The target was barrier-to-autointegration factor from ray-finned fishes (Actinopterygii).

Target sequence: MSTTSRKYATFVSEPMLNKSVRAVPGVGDVLGRRLETRQHSQATNLLGVYLQTGRNQNKFCHWMNENCGANRQQASRSFKAMSEWSDQNL

Starting nanobody, numbered sequentially along the chain: QVQLQESGGGLVQAGSSLRLACAATGSISSDAFMGWYRQAPGKQRGMVAIILNNGLIAYADSVKGRFTISRDNAKNTVYLQMNSLKPEDTATYYCHASRYGKVGGKKRNYPYWGQGTQVTVSS

Folding the sequences together gives this model.
């Protein structure tokens, strides 16, 4: 499926500062609520996870599953968005 | 415009410590992501440590437990304390800032880099 969906395109092309975790591709209302209860309410909290897992897709996706119940497709979408944002902004 | 100036590099023996400092000049907000990257000859530039705008810190696996990043927002300065240095840590260390801004009507986080400081660790 295309990685150029409107949510994805917006996320990777805009600043991450002060964005909700729910703005992250692959994170909707359910996953977002779960992440919020685990002190991960900001998109930058997931960026921190992405960086702390060494930019490793398997480790990031495992963390997402363990901490908010994301399936592989949802977690991979979030990973790819974080990776692309980071390549352009870090 | 943002300018970043590193200091504190040098030649040291394995097991030694160094402390790098990076002073930012120009308009940089406390909300900027700041950190350190390094590049050895023939390698790609890689993240060493970064402090995000919410205070979260990420380290590369190869430096966890040995390096400590800190930030003094009042001085617009980020530090990297490097302990138990190894020859594998030999590289040019670059200060990095990712600052929210608007250029040509486009709003995003823009990356900025210092000129680099050499750290050489002999065995």
């Amino acid at each position: 499926m295309s990685t150029t969906s409107r949510k994805y395109a917006t996320f990777v092309s805009e600043p991450m500062l002060n964005k909700s975790v729910r703005a992250v591709p692959g994170v909707g209302d359910v996953l977002g609520r779960r992440l919020e209860t685990r002190q991960h309410s900001q998109a930058t909290n997931l960026l921190g996870v992405y960086l702390q897992t060494g930019r490793n897709q398997n480790k990031f996706c495992h963390w997402m599953n363990e901490n908010c119940g994301a399936n592989r497709q949802q977690a991979s979408r979030s990973f790819k968005a974080m990776s692309e944002w980071s390549d352009q902004n870090l | 415009q943002v300018q970043l100036q590193e200091s504190g590099g040098g030649l040291v023996q394995a097991g030694s410590s160094l402390r790098l400092a990076c002073a930012a000049t120009g308009s940089i907000s406390s909300d900027a992501f700041m950190g350190w990257y390094r590049q050895a000859p023939g390698k790609q530039r890689g993240m060493v440590a970064i402090i995000l705008n919410n205070g979260l810190i990420a380290y590369a696996d190869s430096v966890k437990g040995r390096f400590t990043i800190s930030r003094d927002n009042a001085k617009n300065t980020v530090y990297l304390q490097m302990n138990s240095l190894k020859p594998e840590d030999t590289a040019t260390y670059y200060c990095h800032a990712s600052r929210y801004g608007k250029v040509g009507g486009k709003k995003r986080n823009y990356p900025y880099w210092g000129q680099g400081t050499q750290v050489t660790v002999s065995s």

All structures and binding effects described here were predicted by computation, and none was measured.

## Mutant 1: Leu52 and Leu56

With p.Leu52Pro + p.Leu56Ser, the nanobody was expected to be a far weaker binder than the starting design, which remained the current lead. In CDR2, Leu52 had grazed target Thr44, Leu47, Gly48 and Leu51, and Leu56 had brushed target Thr44, Asn45 and Gly48. The mutant could not be placed reliably. Proline may have distorted the loop, or serine may have removed useful nonpolar cover.

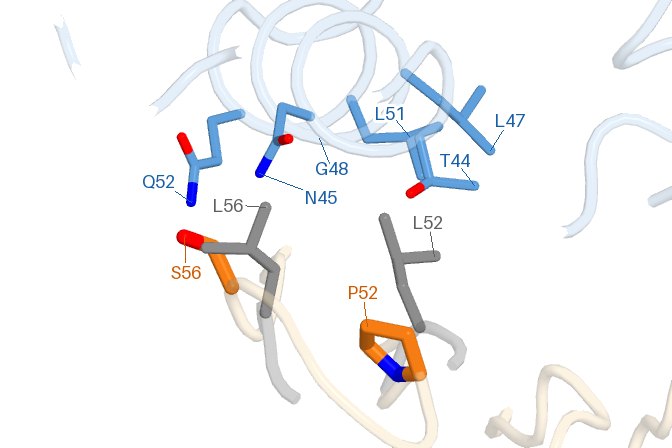
Mutations p.Leu52Pro + p.Leu56Ser laid onto the earlier pose, with old side chains in gray, new ones in orange, and target Thr44, Asn45, Leu47, Gly48 and Leu51 in blue. Only one of the repeated predictions is pictured each time, with dashes for its possible hydrogen bonds; the discussion ignores those that don't recur across predictions.

## Mutant 2: Leu56

The single mutation p.Leu56Lys was expected to give a much weaker binder. Leucine's light contact with target Thr44, Asn45 and Gly48 gave way to an uncertain pose. A long, charged side chain probably suited this helical surface poorly, although such faint contacts hardly explained so large a loss.

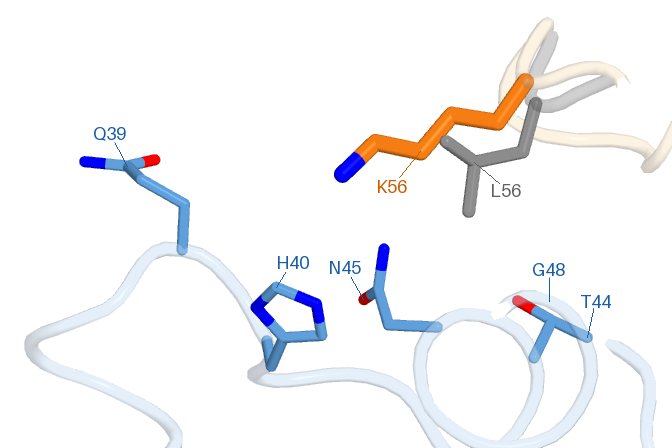
Mutation p.Leu56Lys laid onto the earlier pose, near target Gln39, His40, Thr44, Asn45 and Gly48.

## Mutant 3: Leu52 and Asn109

A far weaker binder was expected from p.Leu52Arg + p.Asn109Thr. Arginine put a charge where leucine had skimmed target Leu47 and Leu51. In CDR3, threonine replaced an asparagine that had rested against target Trp85 and Asn89, hydrogen bonding to the latter through its own backbone. No dependable pose emerged, and either mutation could have been responsible.

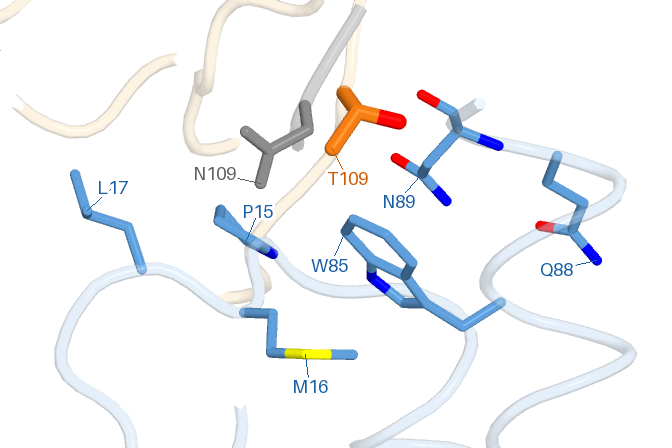
Mutation p.Asn109Thr laid onto the earlier pose, near target Pro15, Trp85 and Asn89.

## Mutant 4: Phe33 and Pro111

The p.Phe33Lys + p.Pro111Gln mutant was expected to be a much weaker binder. Phe33 in CDR1 had lain against target Leu47, Trp85 and Leu90, whereas binder Pro111 had only just reached target Gln88 and Asn89. The mutant's placement was uncertain. Offering lysine to a hydrophobic patch seemed the likelier cause, though it was not tested alone.

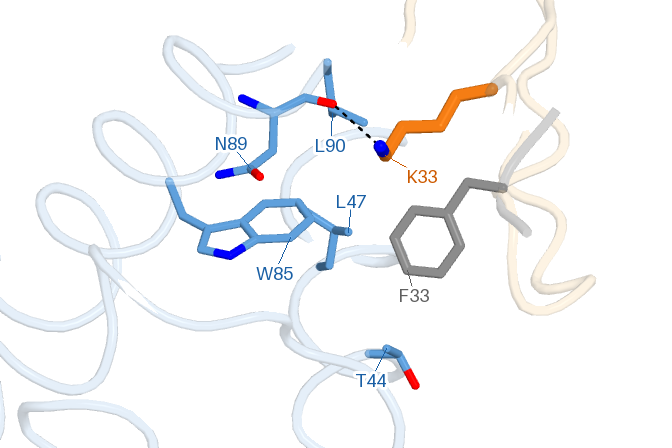
Mutation p.Phe33Lys beside target Leu47, Trp85 and Leu90.

## Mutant 5: Arg108

The charge reversal p.Arg108Glu made for a far weaker predicted binder. Arginine had formed a hydrogen bond to the backbone of target Gln88, and with glutamate the complex was poorly defined. A carboxylate cannot donate such a bond, and it may also have been repelled by nearby target Glu14.

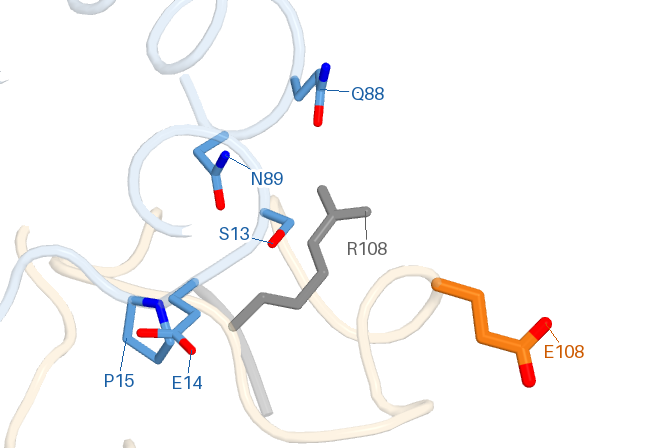
Mutation p.Arg108Glu laid onto the earlier pose, near target Glu14, Pro15 and Gln88.

## Mutant 6: Ile50

After p.Ile50Val, the nanobody was expected to be a weaker binder. Isoleucine had made marginal contact with target Leu51, and the mutant had no trustworthy pose. Valine, shorter by one carbon, may have fallen out of reach.

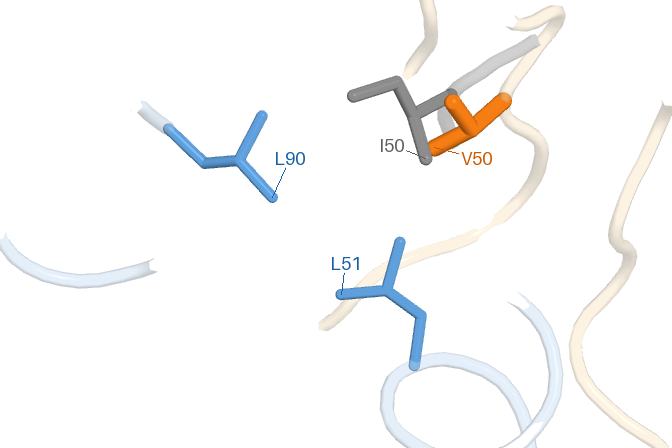
Mutation p.Ile50Val with target Leu51 and Leu90.

## Mutant 7: Lys107 and Asn109

Combining p.Lys107Leu + p.Asn109Met was expected to yield a weaker binder. Lys107 had brushed target Ser13, Glu14 and Pro15, while binder Asn109 had engaged target Trp85 and Asn89. The new contacts could not be assigned, but making both CDR3 side chains nonpolar apparently did not suit this partly polar surface.

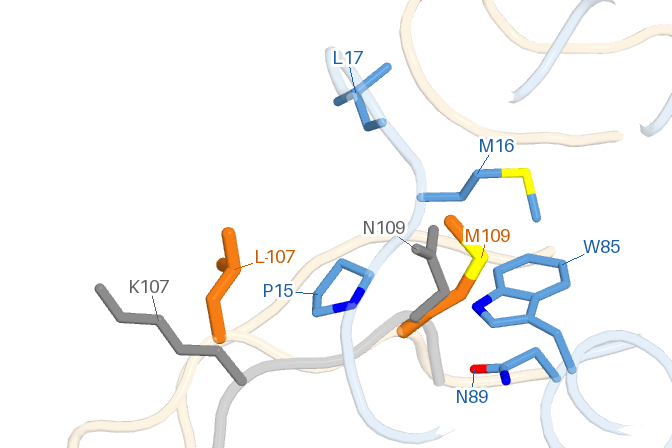
Mutations p.Lys107Leu + p.Asn109Met near target Pro15, Leu17, Trp85 and Asn89.

## Mutant 8: Ser98

The p.Ser98Leu mutant was expected to be a stronger binder and became the current lead. Serine's hydrogen bond to the backbone of target Asn89 was exchanged for light contact with target Trp85, Asn89 and Leu90. The pose shifted, at the cost of binder His96 packing against target Leu90, binder Asn109 packing against target Trp85, and the bond from binder Arg108 to target Gln88. Leucine may have matched the hydrophobic surroundings better, but the contacts alone did not explain the gain.

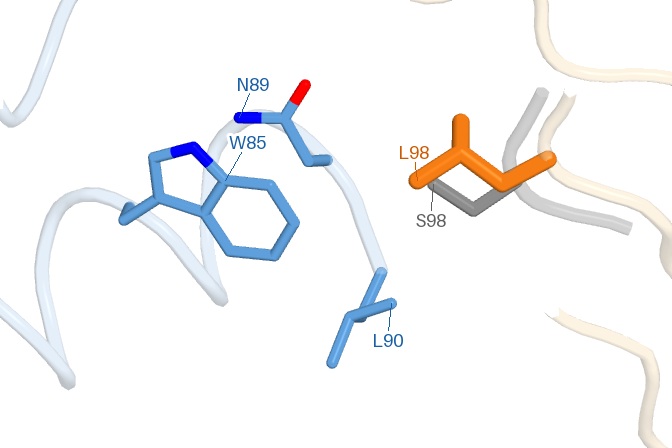
Mutation p.Ser98Leu beside target Trp85, Asn89 and Leu90.

## Mutant 9: Met34 and Tyr100

A stronger binder was expected from p.Met34Leu + p.Tyr100Phe, and both mutations were carried forward. Neither residue at binder position 34 touched the target consistently. Phe100, like the tyrosine before it, lay against target Pro15 and Leu17, although the pose moved. Losing a hydroxyl may have suited this nonpolar loop, or Leu34 may have adjusted the nanobody's internal packing.

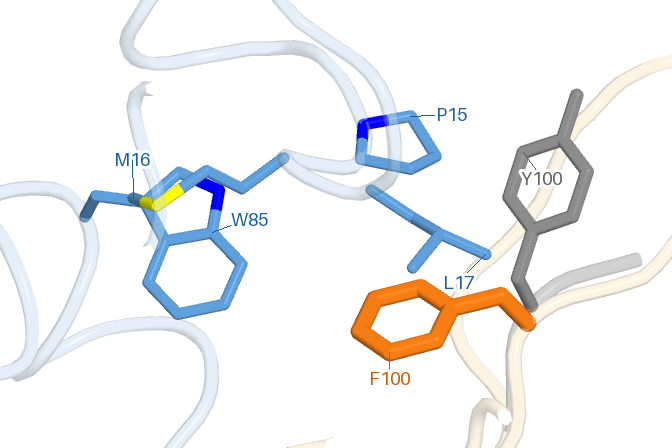
Mutation p.Tyr100Phe with target Pro15, Met16, Leu17 and Trp85.

## Mutant 10: Phe33 and Asn109

With p.Phe33Ile + p.Asn109Asp, the nanobody was expected to bind about as well as the current lead, which was kept. Phe33 had contacted target Thr44, Leu47 and Trp85, but isoleucine met target Leu17 instead. Asp109 stayed against target Pro15, added Leu17, and traded the hydrogen bond to target Asn89 for one to the backbone of target Met16. Binder Asp31 and Asn53 lost their packing against target Leu17, while Asn53 engaged target Thr44 and binder Leu98 settled against target Trp85. Gains and losses apparently balanced.

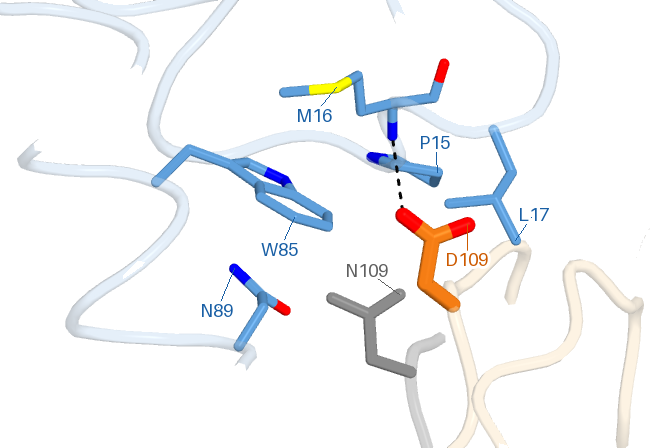
Mutation p.Asn109Asp near target Pro15, Met16, Leu17 and Asn89.

## Mutant 11: Asp31

Predicted binding was essentially unchanged by p.Asp31Glu, which was not retained. Both side chains leaned on target Leu17, suggesting that extra length with the same charge offered little here.

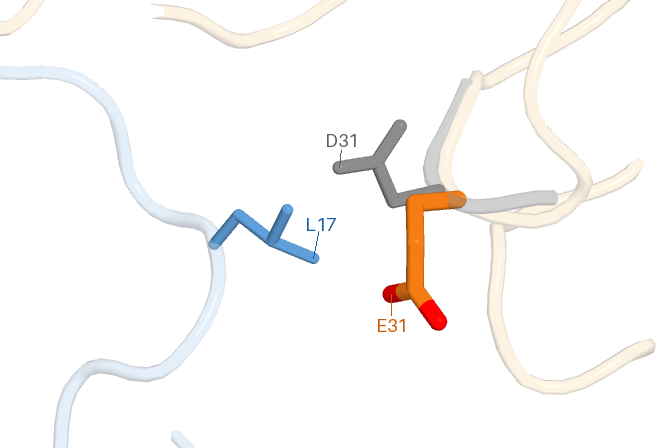
Mutation p.Asp31Glu beside target Leu17.

## Mutant 12: Leu52 and Phe100

The pair p.Leu52Phe + p.Phe100Ile was expected to produce a far weaker binder. Phe52 preserved leucine's contact with target Leu47, but the pose shifted and binder residue 100 lost its hold on target Pro15 and Leu17. Binder Asp31 also parted from target Leu17, and binder Phe33 from target Thr44 and Leu47. The bulkier ring at position 52 may have displaced its neighbours.

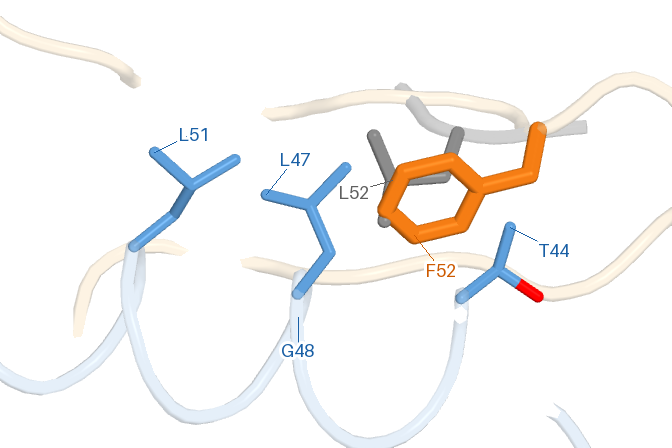
Mutation p.Leu52Phe with target Thr44, Leu47, Gly48 and Leu51.

## Mutant 13: Ala58 and Phe100

With p.Ala58Val + p.Phe100Ile, the nanobody was expected to be a far stronger binder, and it became the current lead. Val58 kept alanine's contacts with target Leu51 and Gln52 and also reached Gly48, where the absence of a side chain plausibly left room on the helix. Ile100 took over phenylalanine's packing against target Pro15 and Leu17.

Elsewhere, binder Phe33 exchanged target Thr44 for Met16, and binder Leu52 exchanged target Leu47 for Thr44. Binder Ile50 closed onto target Leu51, while binder Asp31 left target Leu17. Because mutant 12 also carried Ile100, the contrast suggested that Val58 helped, Phe52 hurt, or both, though no mutation was isolated.

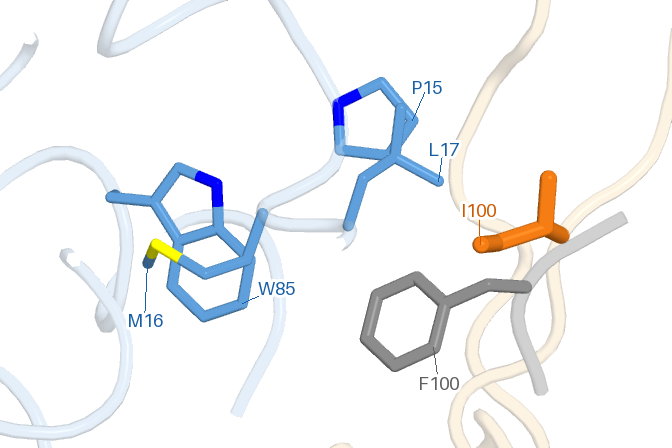
Mutation p.Phe100Ile beside target Pro15, Met16, Leu17 and Trp85.

## Mutant 14: Leu98

The p.Leu98Phe mutant was expected to be a much weaker binder than the current lead. Leucine had by now nestled against target Trp85 and Asn89, whereas phenylalanine left the binding mode unresolved. The space probably could not accommodate a rigid aromatic ring.

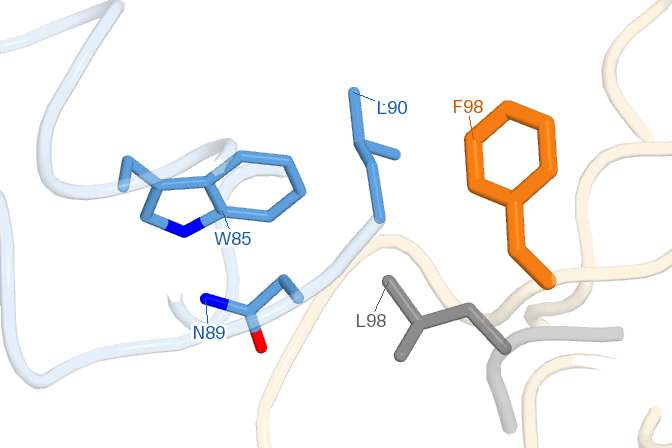
Mutation p.Leu98Phe with target Trp85, Asn89 and Leu90.

## Mutant 15: Leu56 and His96

A far weaker binder was expected from p.Leu56Ile + p.His96Val. Leu56 had merely grazed target Asn45, but in the current lead His96 hydrogen bonded to the backbone of target Asn89 and rested on Leu90. No reliable pose was found. Valine's side chain cannot form that bond, a plausible cause, although mutant 2 had shown that position 56 was also sensitive.

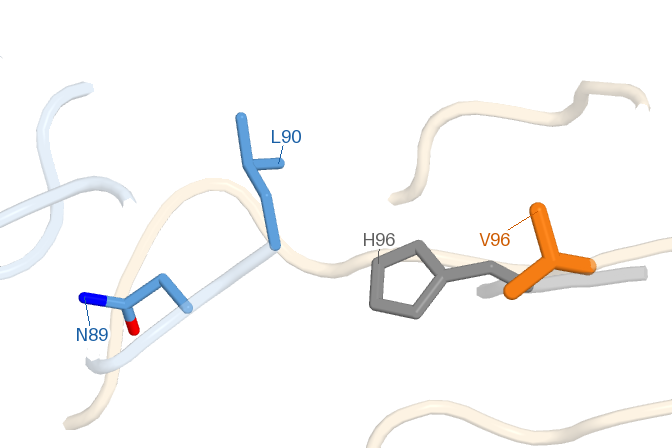
Mutation p.His96Val beside target Asn89 and Leu90.

## Mutant 16: Phe33 and Leu98

Together, p.Phe33Met + p.Leu98Trp were expected to give a much weaker binder. Phe33 had covered target Met16, Leu47 and Trp85, with binder Leu98 against target Trp85 and Asn89. The mutant's orientation was uncertain. Tryptophan may have overcrowded the site, as suspected for Phe98, and flexible methionine may have been a poor substitute for a flat ring.

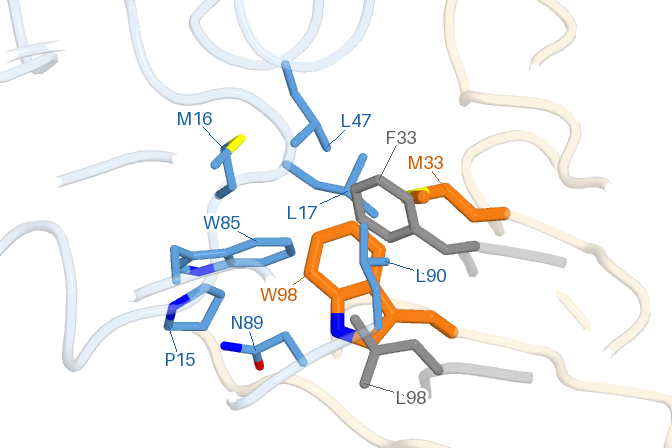
Mutations p.Phe33Met + p.Leu98Trp near target Met16, Leu47, Trp85 and Asn89.

## Mutant 17: Asn109

The mutation p.Asn109Tyr left a far weaker predicted binder. Asparagine had touched target Pro15 and Asn89 and hydrogen bonded to the latter. Tyrosine kept Pro15 but gave up Asn89 for target Trp85 and a bond to the backbone of target Leu17. As the pose shifted, binder Phe33 moved from target Met16 to Leu90, and binder His96 lost both target Asn89 and Leu90. The large ring seemed to gain its contacts at its neighbours' expense.

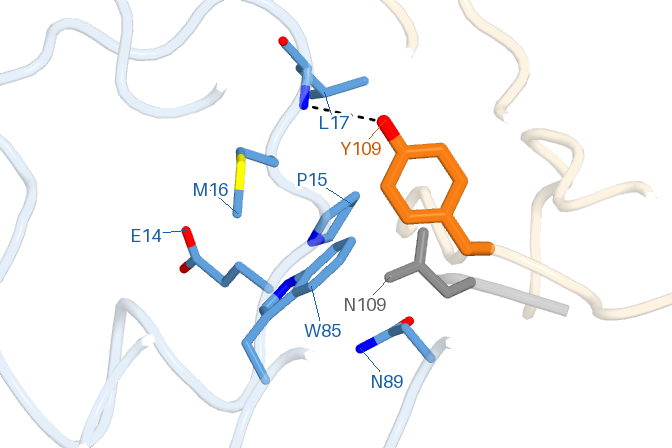
Mutation p.Asn109Tyr with target Pro15, Leu17, Trp85 and Asn89.

## Mutant 18: Ile50 and Arg108

The p.Ile50Val + p.Arg108Ala mutant was expected to be a weaker binder. Ile50 had pressed against target Leu51 and Leu90, but valine made no lasting contact. Binder residue 108 only brushed target Pro15, before and after. Together with mutant 6, this pointed to the lost reach at position 50.

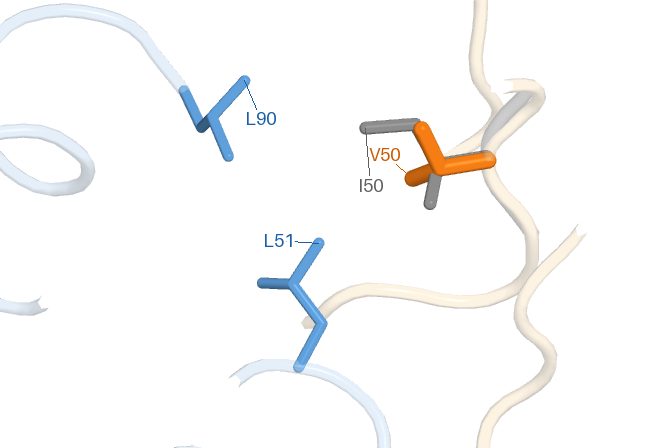
Mutation p.Ile50Val near target Leu51 and Leu90.

## Mutant 19: Asn109

A weaker binder was expected from p.Asn109Ser. The nanobody adopted a different pose, in which serine skimmed target Gly54 and Arg55, having left target Pro15 and Asn89. It may have been too short to preserve asparagine's packing and hydrogen bond.

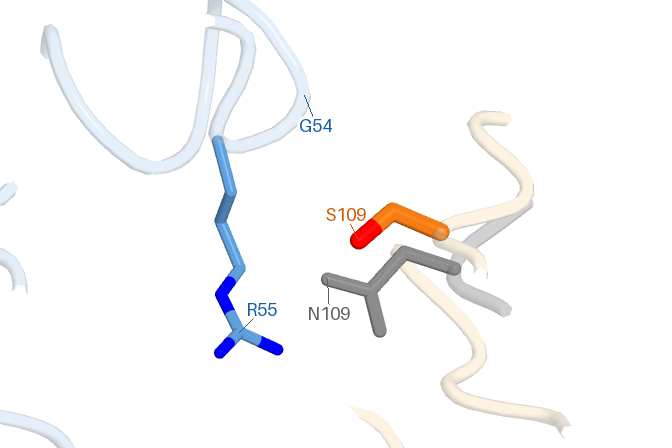
Mutation p.Asn109Ser near target Gly54 and Arg55, with the old binder laid onto the new pose.

## The final design

The best design was mutant 13, which differed from the start by p.Met34Leu + p.Ala58Val + p.Ser98Leu + p.Tyr100Ile. It was expected to be a far stronger binder than the starting nanobody, and its interface was modelled with confidence.

Final sequence: QVQLQESGGGLVQAGSSLRLACAATGSISSDAFLGWYRQAPGKQRGMVAIILNNGLIVYADSVKGRFTISRDNAKNTVYLQMNSLKPEDTATYYCHALRIGKVGGKKRNYPYWGQGTQVTVSS

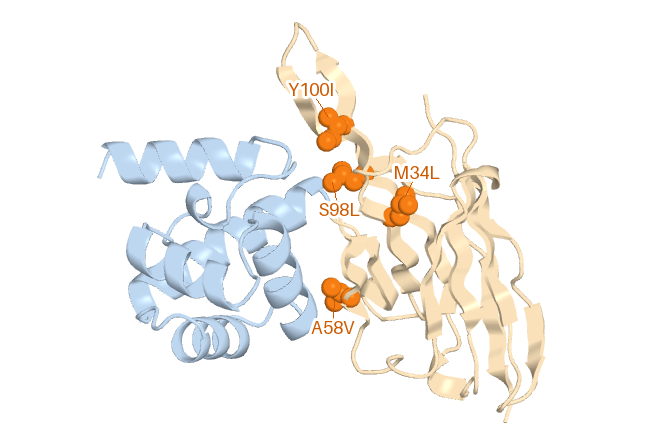
The whole final complex, with the target in pale blue, the binder in pale orange, and side chains that differ from the start as orange spheres.

## What the target wanted

The predictions favored nonpolar side chains of closely matched size. Around target Trp85, these were Phe33 and Leu98, with leucine preferred to both serine and phenylalanine. Along the target helix from Thr44 to Gln52, they were Met47, Ile50, Leu52 and Val58. Against target Pro15 and Leu17, binder position 100 accepted phenylalanine or isoleucine, depending on the accompanying mutations.

Hydrogen bonds completed the favored interface. Binder His96 and Asn109 held target Asn89, binder Asn53 linked target Leu17 and Thr44, and binder Asn54 and Asp61 reached target Gln42 and Gln52, respectively. Position 109 appeared to need a polar side chain of asparagine's size, since only aspartate, alongside Ile33, was tolerated.

The predictions argued against aromatic residues at binder positions 98 and 109, shortening Ile50, lysine at 56 and glutamate at 108. Less certainly, because the mutations came in pairs, they also disfavored replacing Leu52 or His96 and putting a charge at position 33.